The nanobody covers a surface of Imm1, an immunity protein from Ruminococcus, made of strands and their neighbouring loops. The strands offer aromatic and methionine side chains, and polar and acidic groups lie alongside them.

Target sequence: MYFDEICKCLIKVNTMLISYDKGDITITDTDEIITLILDLAEKGMNEIWISEDNTSYPALAVLVNGRYACLNYFGNDNGDMYMSRGKENVEVSFNPGGTEWVAPADAVLPINTAIDCIRQFCKNYKLPDCIEWQNGV

Starting nanobody: EVQLVESGGGLVQAGGSLRLSCAASGFTFVSLLSGWYRQAPGKQRVVVASINSLGYTHYANSVKGRFTISRDNAKNTVYLQMNSLKPEDTAVYYCARVYLDSGGRPQSWGQGTQVTVSS

A model of the two together, with the target as the first chain:
């Protein structure tokens, strides 16, 4: 009884901050984030940022367009950054900051691969290992 | 390529205000992340404030409520409004941007601007 109550008090609720064109929301269920991202991708080009609530880093910037995505990971505030490395070899347009940008063909992922990475990121806030990454500056 | 020009630094008394500007020249580009960093003598460079491509902002705890980052995309300029300045804010302030182009994701830094806050 008492031990179980102490354990419940120590369990951290994973609250994620999601930023997109309609503003900021907080979500605790990763499946809700995935549903939002898929809905936005179906509508066209969209940009979503994910971080742990009340933090800035690490953060995952998610660019989507239909069945495609491009991921950018920001591990700390000193420019530790990675872009997704994919095998689609197709140029896809995205709209970061509301401006069309054609991603490099080797940075494009299938949307379902990006979702696997998003699920990993939401669990531990580390660089996902489901894909290879381009270390860029 | 992209050149960042910082301005607005100087000497100011504690409690005063300064506004830093970071103008980018060269190509029109999309900034995925823009930030202000500072380096005090003998210390590591640390983030002060950042703003992403959606306009989402972050502030170091030491400056929350006193500093405001903003941007003007039409002018390719990022600002840092610094109010209620303290001697502890004395540092060289750097602007940095991560931008997207056809060749990848370069990051640019400015040369820095000195901010000195006297008692």
């Amino acid at each position: 009884m008492y031990f179980d109550e102490i354990c419940k008090c120590l369990i951290k609720v994973n609250t994620m901050l999601i930023s997109y064109d309609k503003g900021d929301i907080t979500i605790t269920d990763t499946d809700e984030i995935i549903t939002l991202i898929l809905d936005l991708a179906e509508k066209g080009m969209n940009e979503i940022w994910i971080s742990e609530d009340n933090t800035s880093y690490p953060a995952l910037a998610v660019l989507v367009n239909g069945r495609y995505a491009c991921l950018n990971y920001f591990g700390n505030d000193n420019g530790d950054m990675y872009m997704s490395r994919g095998k689609e070899n197709v140029e896809v347009s995205f709209n970061p900051g509301g401006t069309e940008w054609v991603a490099p063909a080797d940075a494009v992922l299938p949307i379902n691969t990006a979702i696997d990475c998003i699920r990993q990121f939401c669990k531990n806030y580390k660089l996902p290992d489901c894909i290879e990454w381009q270390n860029g500056v | 390529e992209v050149q960042l020009v910082e301005s607005g630094g100087g000497l100011v008394q504690a409690g005063g205000s300064l506004r830093l500007s970071c103008a980018a020249s060269g190509f029109t580009f999309v900034s995925l992340l823009s930030g202000w960093y500072r380096q005090a003598p003998g210390k590591q460079r640390v983030v002060v404030a950042s703003i992403n491509s959606l306009g989402y902002t972050h502030y170091a705890n030491s400056v929350k409520g006193r500093f405001t980052i903003s941007r003007d995309n039409a002018k390719n300029t990022v600002y840092l409004q610094m109010n209620s300045l303290k001697p502890e804010d004395t540092a060289v302030y750097y602007c940095a941007r991560v931008y997207l182009d056809s060749g990848g994701r370069p990051q640019s830094w400015g040369q820095g601007t000195q901010v000195t806050v006297s008692s």

Structures and outcomes alike are computed rather than measured, with every effect judged from a predicted interface. Residues are numbered sequentially along each chain, not by an antibody scheme.

At the start, CDR1 lies against target W49 and F74, CDR2 reaches target S19, D24 and E47, and CDR3 covers target M81 to M83, P96 and W101. Each candidate is made from and compared with the reference, the best design so far.

## Candidate 1: position 56

Replacing Y with T at position 56, in CDR2, gives far higher predicted affinity. The tyrosine only rests against target D24, whereas threonine hydrogen bonds to both D24 and S19. A hydroxyl on a short side chain probably sits at a better distance from this polar patch. This candidate becomes the reference.

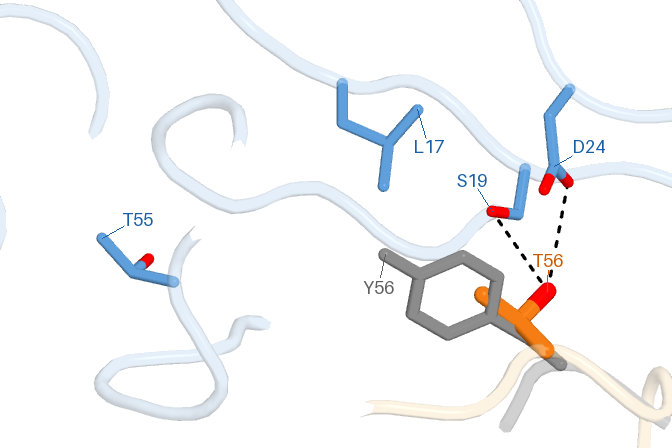
Y to T at position 56 near target S19 and D24, with the old side chain gray, the new one orange and target residues blue. Here and below, any dashes link polar atoms that lie close in one sampled model; the text goes by what most predictions agree on, which may be fewer bonds.

## Candidate 2: position 106

With P to R at position 106, in CDR3, predicted affinity is higher. Proline grazes target G136 and V137, and arginine only V137, so local contacts do not explain the gain. Elsewhere, binder S50 and S53 gain hydrogen bonds to target D77 and W49 respectively, perhaps because the binder settles differently without the rigid proline. R106 is carried forward.

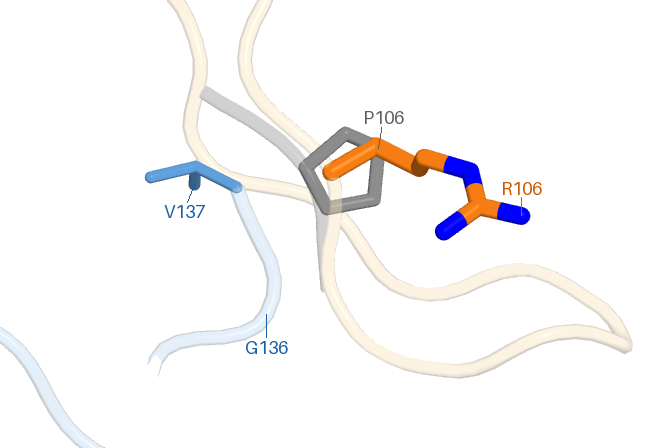
P to R at position 106, with target G136 and V137.

## Candidate 3: position 105

R to P at position 105, in CDR3, leaves predicted affinity about the same. Arginine lies along target M81, Y82 and M83 and hydrogen bonds to N135 and the M81 backbone. Proline keeps the M83 contact and makes a backbone hydrogen bond with target V137. New packing by binder L32 and L33 may offset the losses. The reference stands.

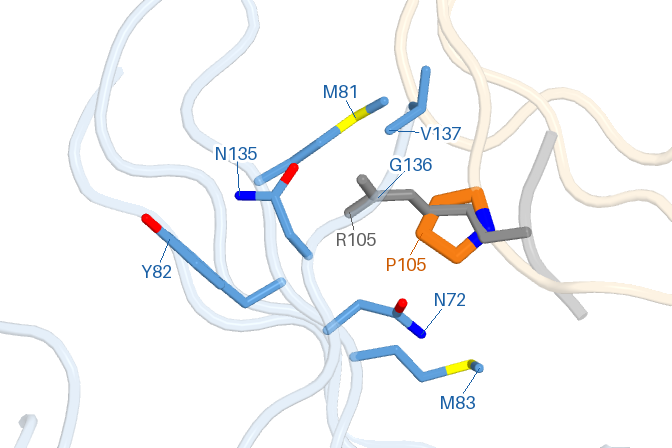
R to P at position 105, with target M81, Y82, M83, N135 and V137.

## Candidate 4: positions 33, 54 and 100

This candidate combines L to G at position 33, L to F at position 54 and L to K at position 100, one in each CDR. Predicted affinity is far lower, and the binder sits in a different pose. Position 33 loses target F74 and D77, position 54 moves from target W49 to the M81 region, and position 100 leaves target P96 and W101 for the area around W49. The leucines probably help anchor the original pose, but their shares cannot be separated.

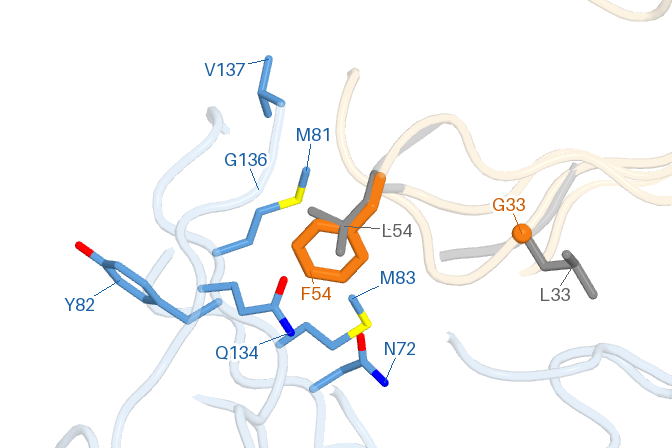
L to F at position 54 and L to G at position 33, with the old binder laid onto the new pose and target N72, M81, Y82 and M83 drawn.

## Candidate 5: position 54

L to Q at position 54, in CDR2, lowers predicted affinity. Leucine rests on target S19, E47 and W49. Glutamine stays in that site, adds target Y20 and hydrogen bonds to the side chain and backbone of E47. Those bonds may not repay the cost of taking an amide out of water, and leucine seems the better partner for the tryptophan ring.

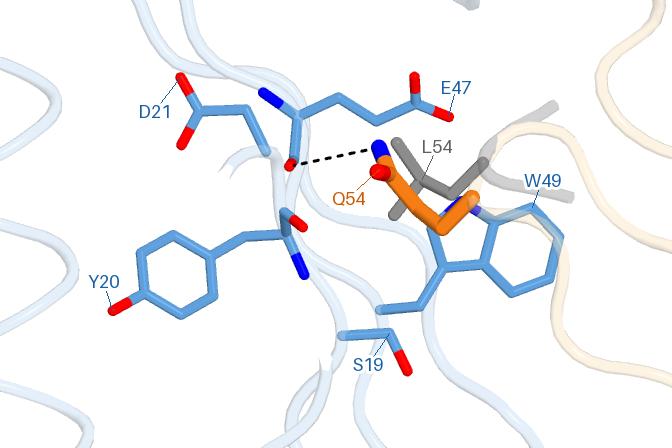
L to Q at position 54, with target S19, Y20, E47 and W49.

## Candidate 6: position 104

After G to L at position 104, in CDR3, predicted affinity is lower. Glycine brushes target M83, W101 and P104, while leucine finds no lasting contact. Binder Y37 and S50 also lose hydrogen bonds to target D77. The loop may need the small size or backbone freedom of glycine.

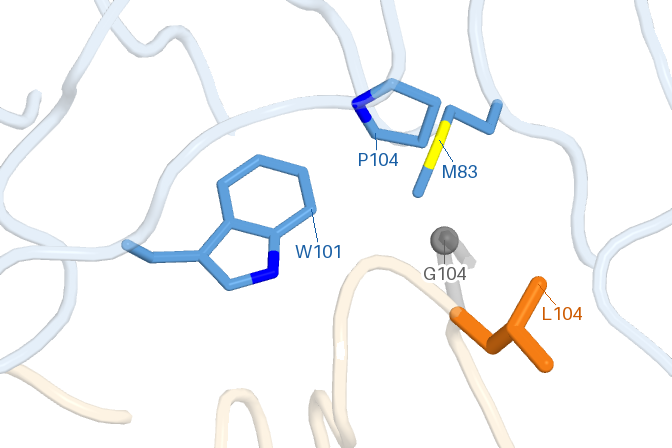
G to L at position 104, with target M83, W101 and P104.

## Candidate 7: positions 32, 50 and 105

Together, L to S at position 32 (CDR1), S to R at position 50 (CDR2) and R to V at position 105 (CDR3) give far lower predicted affinity. In the reference, L32 touches target N72 and F74, S50 bonds to target D77, and R105 covers target M81 to M83. The candidate cannot be placed reliably, so its contacts are unknown and no single replacement can be blamed.

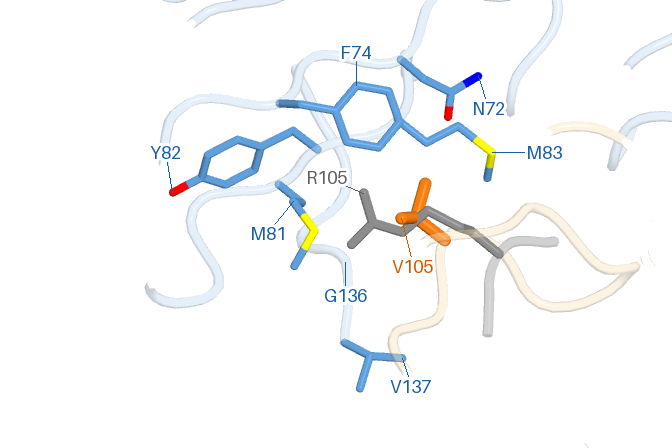
R to V at position 105, with target N72, F74 and M81 to M83.

## Candidate 8: positions 58 and 105

Pairing H to Y at position 58, in CDR2, with R to I at position 105 leaves predicted affinity essentially level. Tyrosine lies against target T55 and S56 and lacks the histidine's hydrogen bond to target D77. Isoleucine gives up the arginine's hydrogen bonds and contacts target N72, F74, M81 and M83. Nonpolar packing may balance the polar losses. Neither replacement is kept.

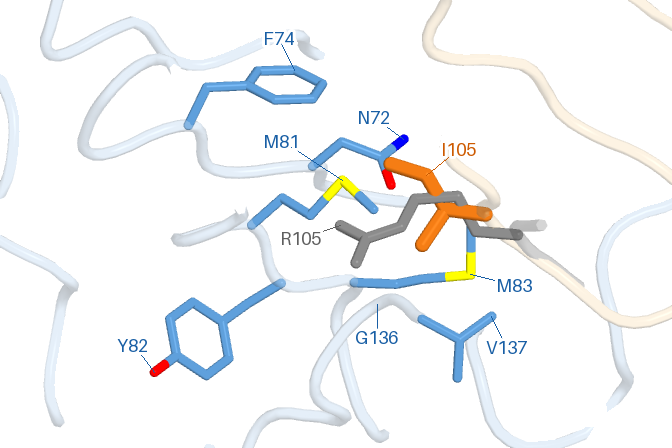
R to I at position 105, with target N72, F74, M81 and M83.

## Candidate 9: positions 53 and 103

With S to Q at position 53 (CDR2) and G to S at position 103 (CDR3), predicted affinity is far lower. In the reference, S53 hydrogen bonds to target E47 and W49, and G103 skims target P104. No dependable pose emerges for the candidate. Glutamine might be too long for the serine's site, but neither replacement is tested alone.

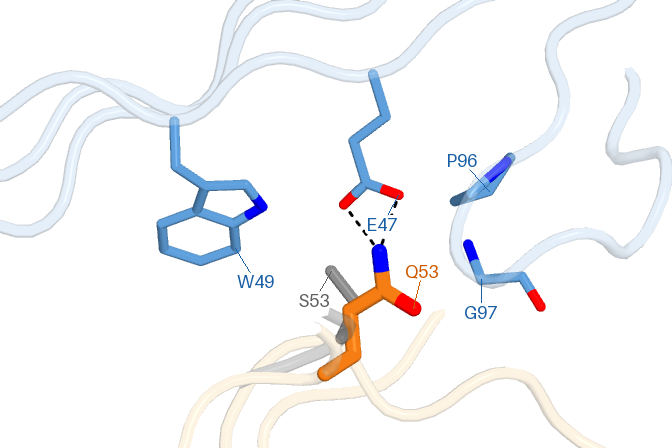
S to Q at position 53, with target E47, W49, P96 and G97.

## Candidate 10: position 103

G to E at position 103 makes no clear difference to predicted affinity. Both residues only just reach target P104, which suggests that this CDR3 position lies at the rim with room for a side chain. Binder S50 gains a hydrogen bond to target Y57 without evident benefit, and the reference is unchanged.

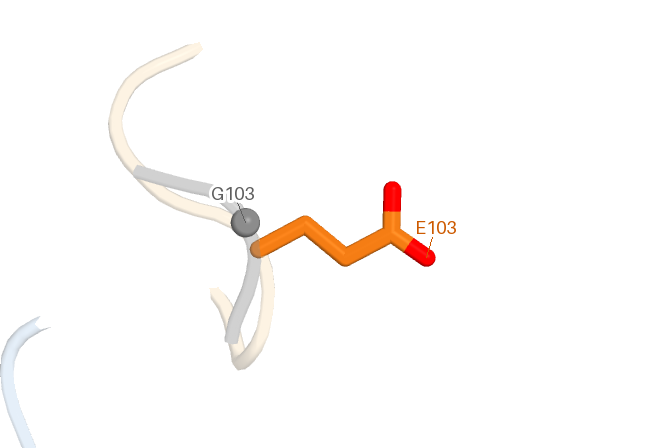
G to E at position 103, with no target residue near enough to draw.

## Candidate 11: positions 33 and 100

L to I at position 33 comes with L to S at position 100, and predicted affinity is much lower. Isoleucine keeps target F74 and exchanges D77 for W49 and Y57. Serine still touches target W101 but loses P96, and binder H58 loses its bond to target D77. Reduced nonpolar contact at position 100 is a plausible cause, though the pair does not isolate it.

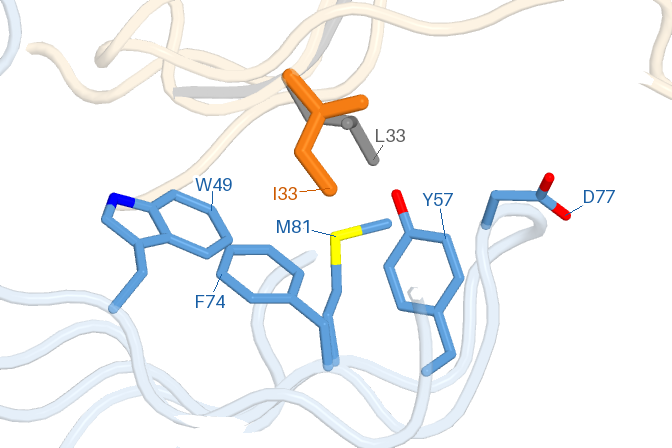
L to I at position 33, with target W49, Y57, F74 and D77.

## Candidate 12: position 100

L to I at position 100 gives far lower predicted affinity. Both isomers sit against target P96 and W101, so the partners alone do not explain the drop. Branching next to the backbone may alter the fit and nudge the binder. Consistent with this, binder S50 and H58 lose contacts with target D77.

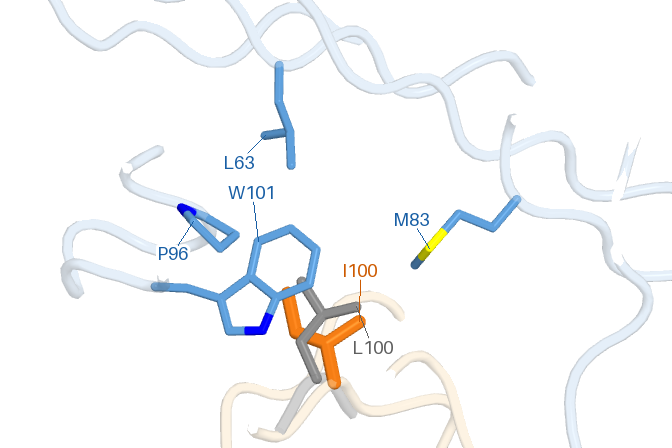
L to I at position 100, with target L63, M83, P96 and W101.

## Candidate 13: positions 28 and 105

For T to D at position 28, in CDR1, plus R to V at position 105, predicted affinity is about unchanged. Position 28 has no stable target contact either way. Valine, like proline earlier, trades the arginine's hydrogen bonds for a backbone bond with target V137 while keeping M83. It therefore seems unlikely to explain candidate 7 by itself. The reference stays.

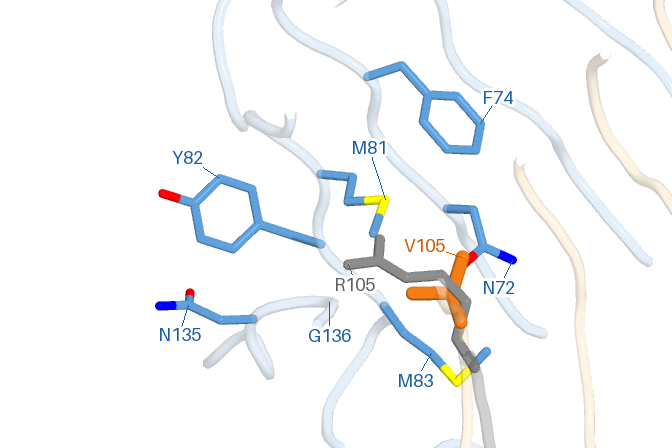
R to V at position 105, with target M81, Y82, M83 and N135.

## Candidate 14: positions 33 and 50

L to V at position 33 and S to Y at position 50 yield predicted affinity similar to the reference. Valine keeps target F74 and swaps D77 for W49. Tyrosine drops the serine's bond to target D77, instead lying against target S56 and Y57 and bonding to the S56 backbone. Gains and losses appear to cancel, and neither replacement is retained.

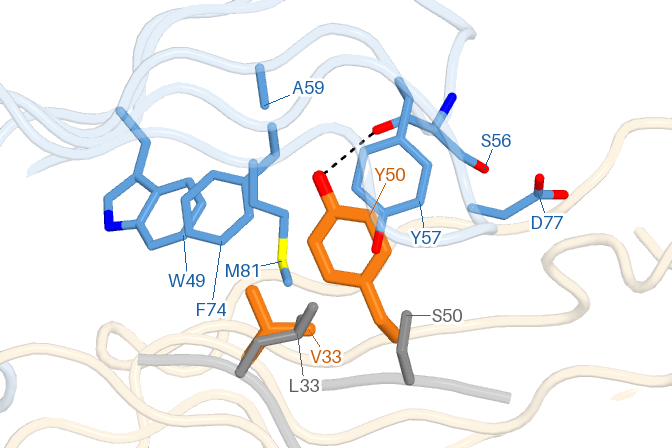
L to V at position 33 and S to Y at position 50, with target W49, S56, Y57, F74 and D77.

## Candidate 15: positions 50 and 101

Combining S to R at position 50 with D to Y at position 101, in CDR3, makes predicted affinity higher. Where serine hydrogen bonds to target D77, arginine forms a salt bridge and also bonds to target S56 and Y57. Position 101 keeps its backbone bond to target W101. The contacts suggest that charge pairing helps, but R50 is not isolated and also appears in candidate 7, so context may matter. Both replacements enter the reference.

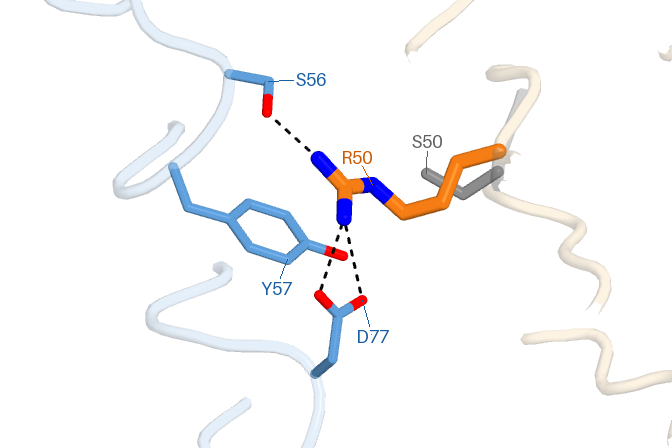
S to R at position 50, with target S56, Y57 and D77.

## Candidate 16: positions 52, 98 and 105

The replacements are N to R at position 52 (CDR2), V to A at position 98 and R to L at position 105 (both CDR3). Predicted affinity is higher. R52 keeps the asparagine's contact with target W49 and adds hydrogen bonds to target S51 and the S56 backbone. A98 still touches target F74 and M81. L105 loses the arginine's hydrogen bonds but adds target F74 to the M81 to M83 stretch, a largely nonpolar patch that plausibly suits leucine. All three are carried forward, with their separate effects unknown.

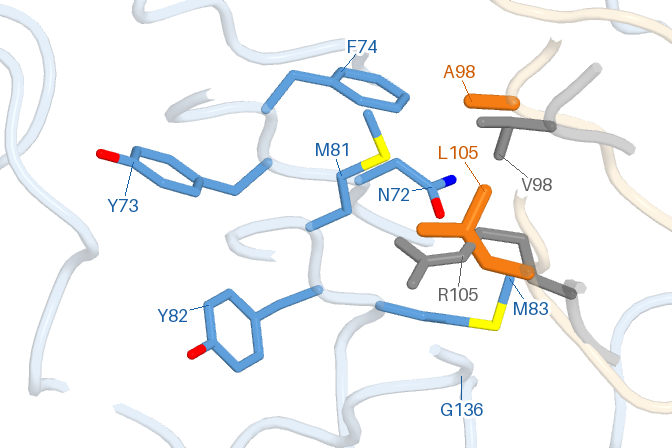
R to L at position 105 and V to A at position 98, with target F74, M81, Y82 and M83.

## Candidate 17: position 52

R to L at position 52 results in lower predicted affinity. Leucine still meets target W49, but its side chain cannot hydrogen bond to target S51 or the S56 backbone. This single replacement suggests that the polar tip of arginine contributes, and R52 stays.

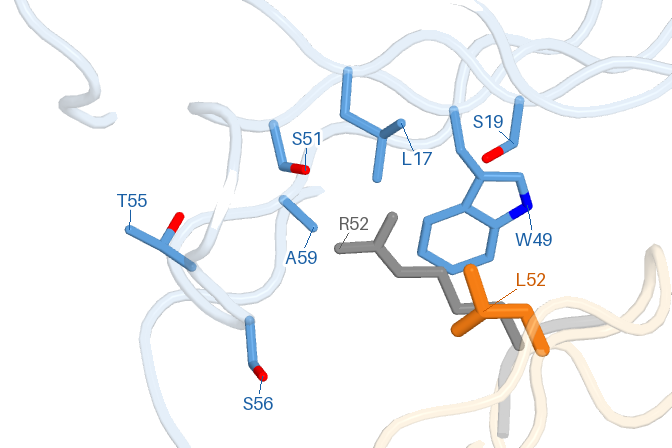
R to L at position 52, with target W49, S51 and S56.

## Candidate 18: position 107

With Q to Y at position 107, in CDR3, predicted affinity is far lower. Glutamine rests on target M81, whereas tyrosine meets target F74 in a shifted pose. Binder L32 leaves target W49 and N72, and binder V30 leaves target P96. The bulky ring may fit only by displacing CDR1.

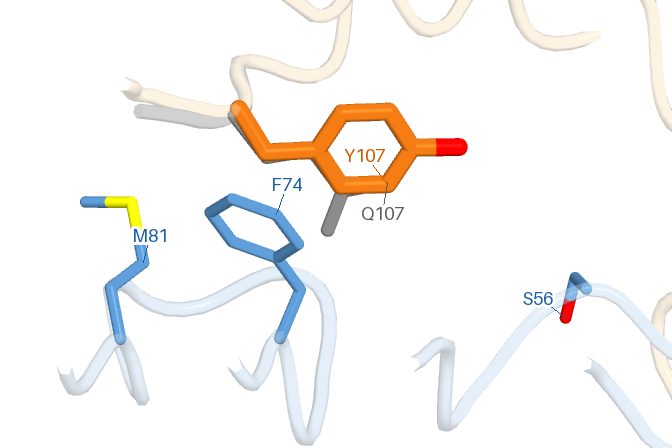
Q to Y at position 107, with the old binder laid onto the new pose and target S56, F74 and M81 drawn.

## The final design

Candidate 16 is the best overall, with a confidently modelled interface and far higher predicted affinity than the start. It carries R50, R52, T56, A98, Y101, L105 and R106.

Final nanobody: EVQLVESGGGLVQAGGSLRLSCAASGFTFVSLLSGWYRQAPGKQRVVVARIRSLGTTHYANSVKGRFTISRDNAKNTVYLQMNSLKPEDTAVYYCARAYLYSGGLRQSWGQGTQVTVSS

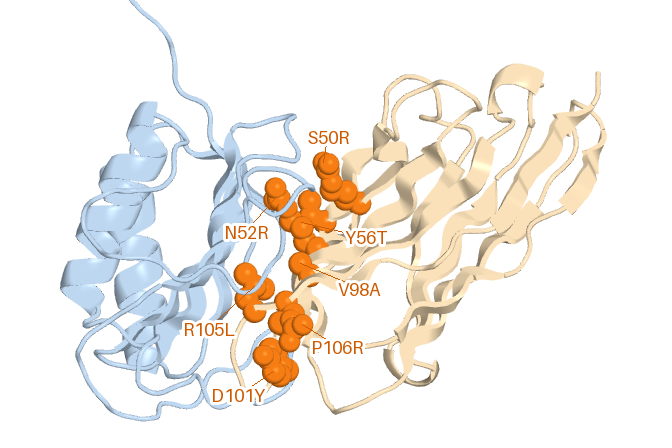
The whole final complex, with the target pale blue, the binder pale orange and side chains that differ from the start as orange spheres.

## What Imm1 wants from a binder

The predictions favor nonpolar side chains over the target's aromatic residues and methionines. Binder L32 and L33 cover target F74, L54 lies on target W49, and L100 meets target P96 and W101. Position 100 is especially sensitive to shape, while position 105, over target M83, accepts several side chains.

In CDR2, they favor polar groups of suitable reach: threonine at 56 for target S19 and D24, and arginine at 52 for target S51 and S56. Arginine at 50 opposite target D77 and serine at 53 beside target E47 fit this pattern, though their evidence comes from combined replacements. In CDR3, arginine is preferred to proline at 106.

The replacements to avoid, on these predictions, are glutamine at 54, leucine at 52 or 104, and above all isoleucine at 100 or tyrosine at 107.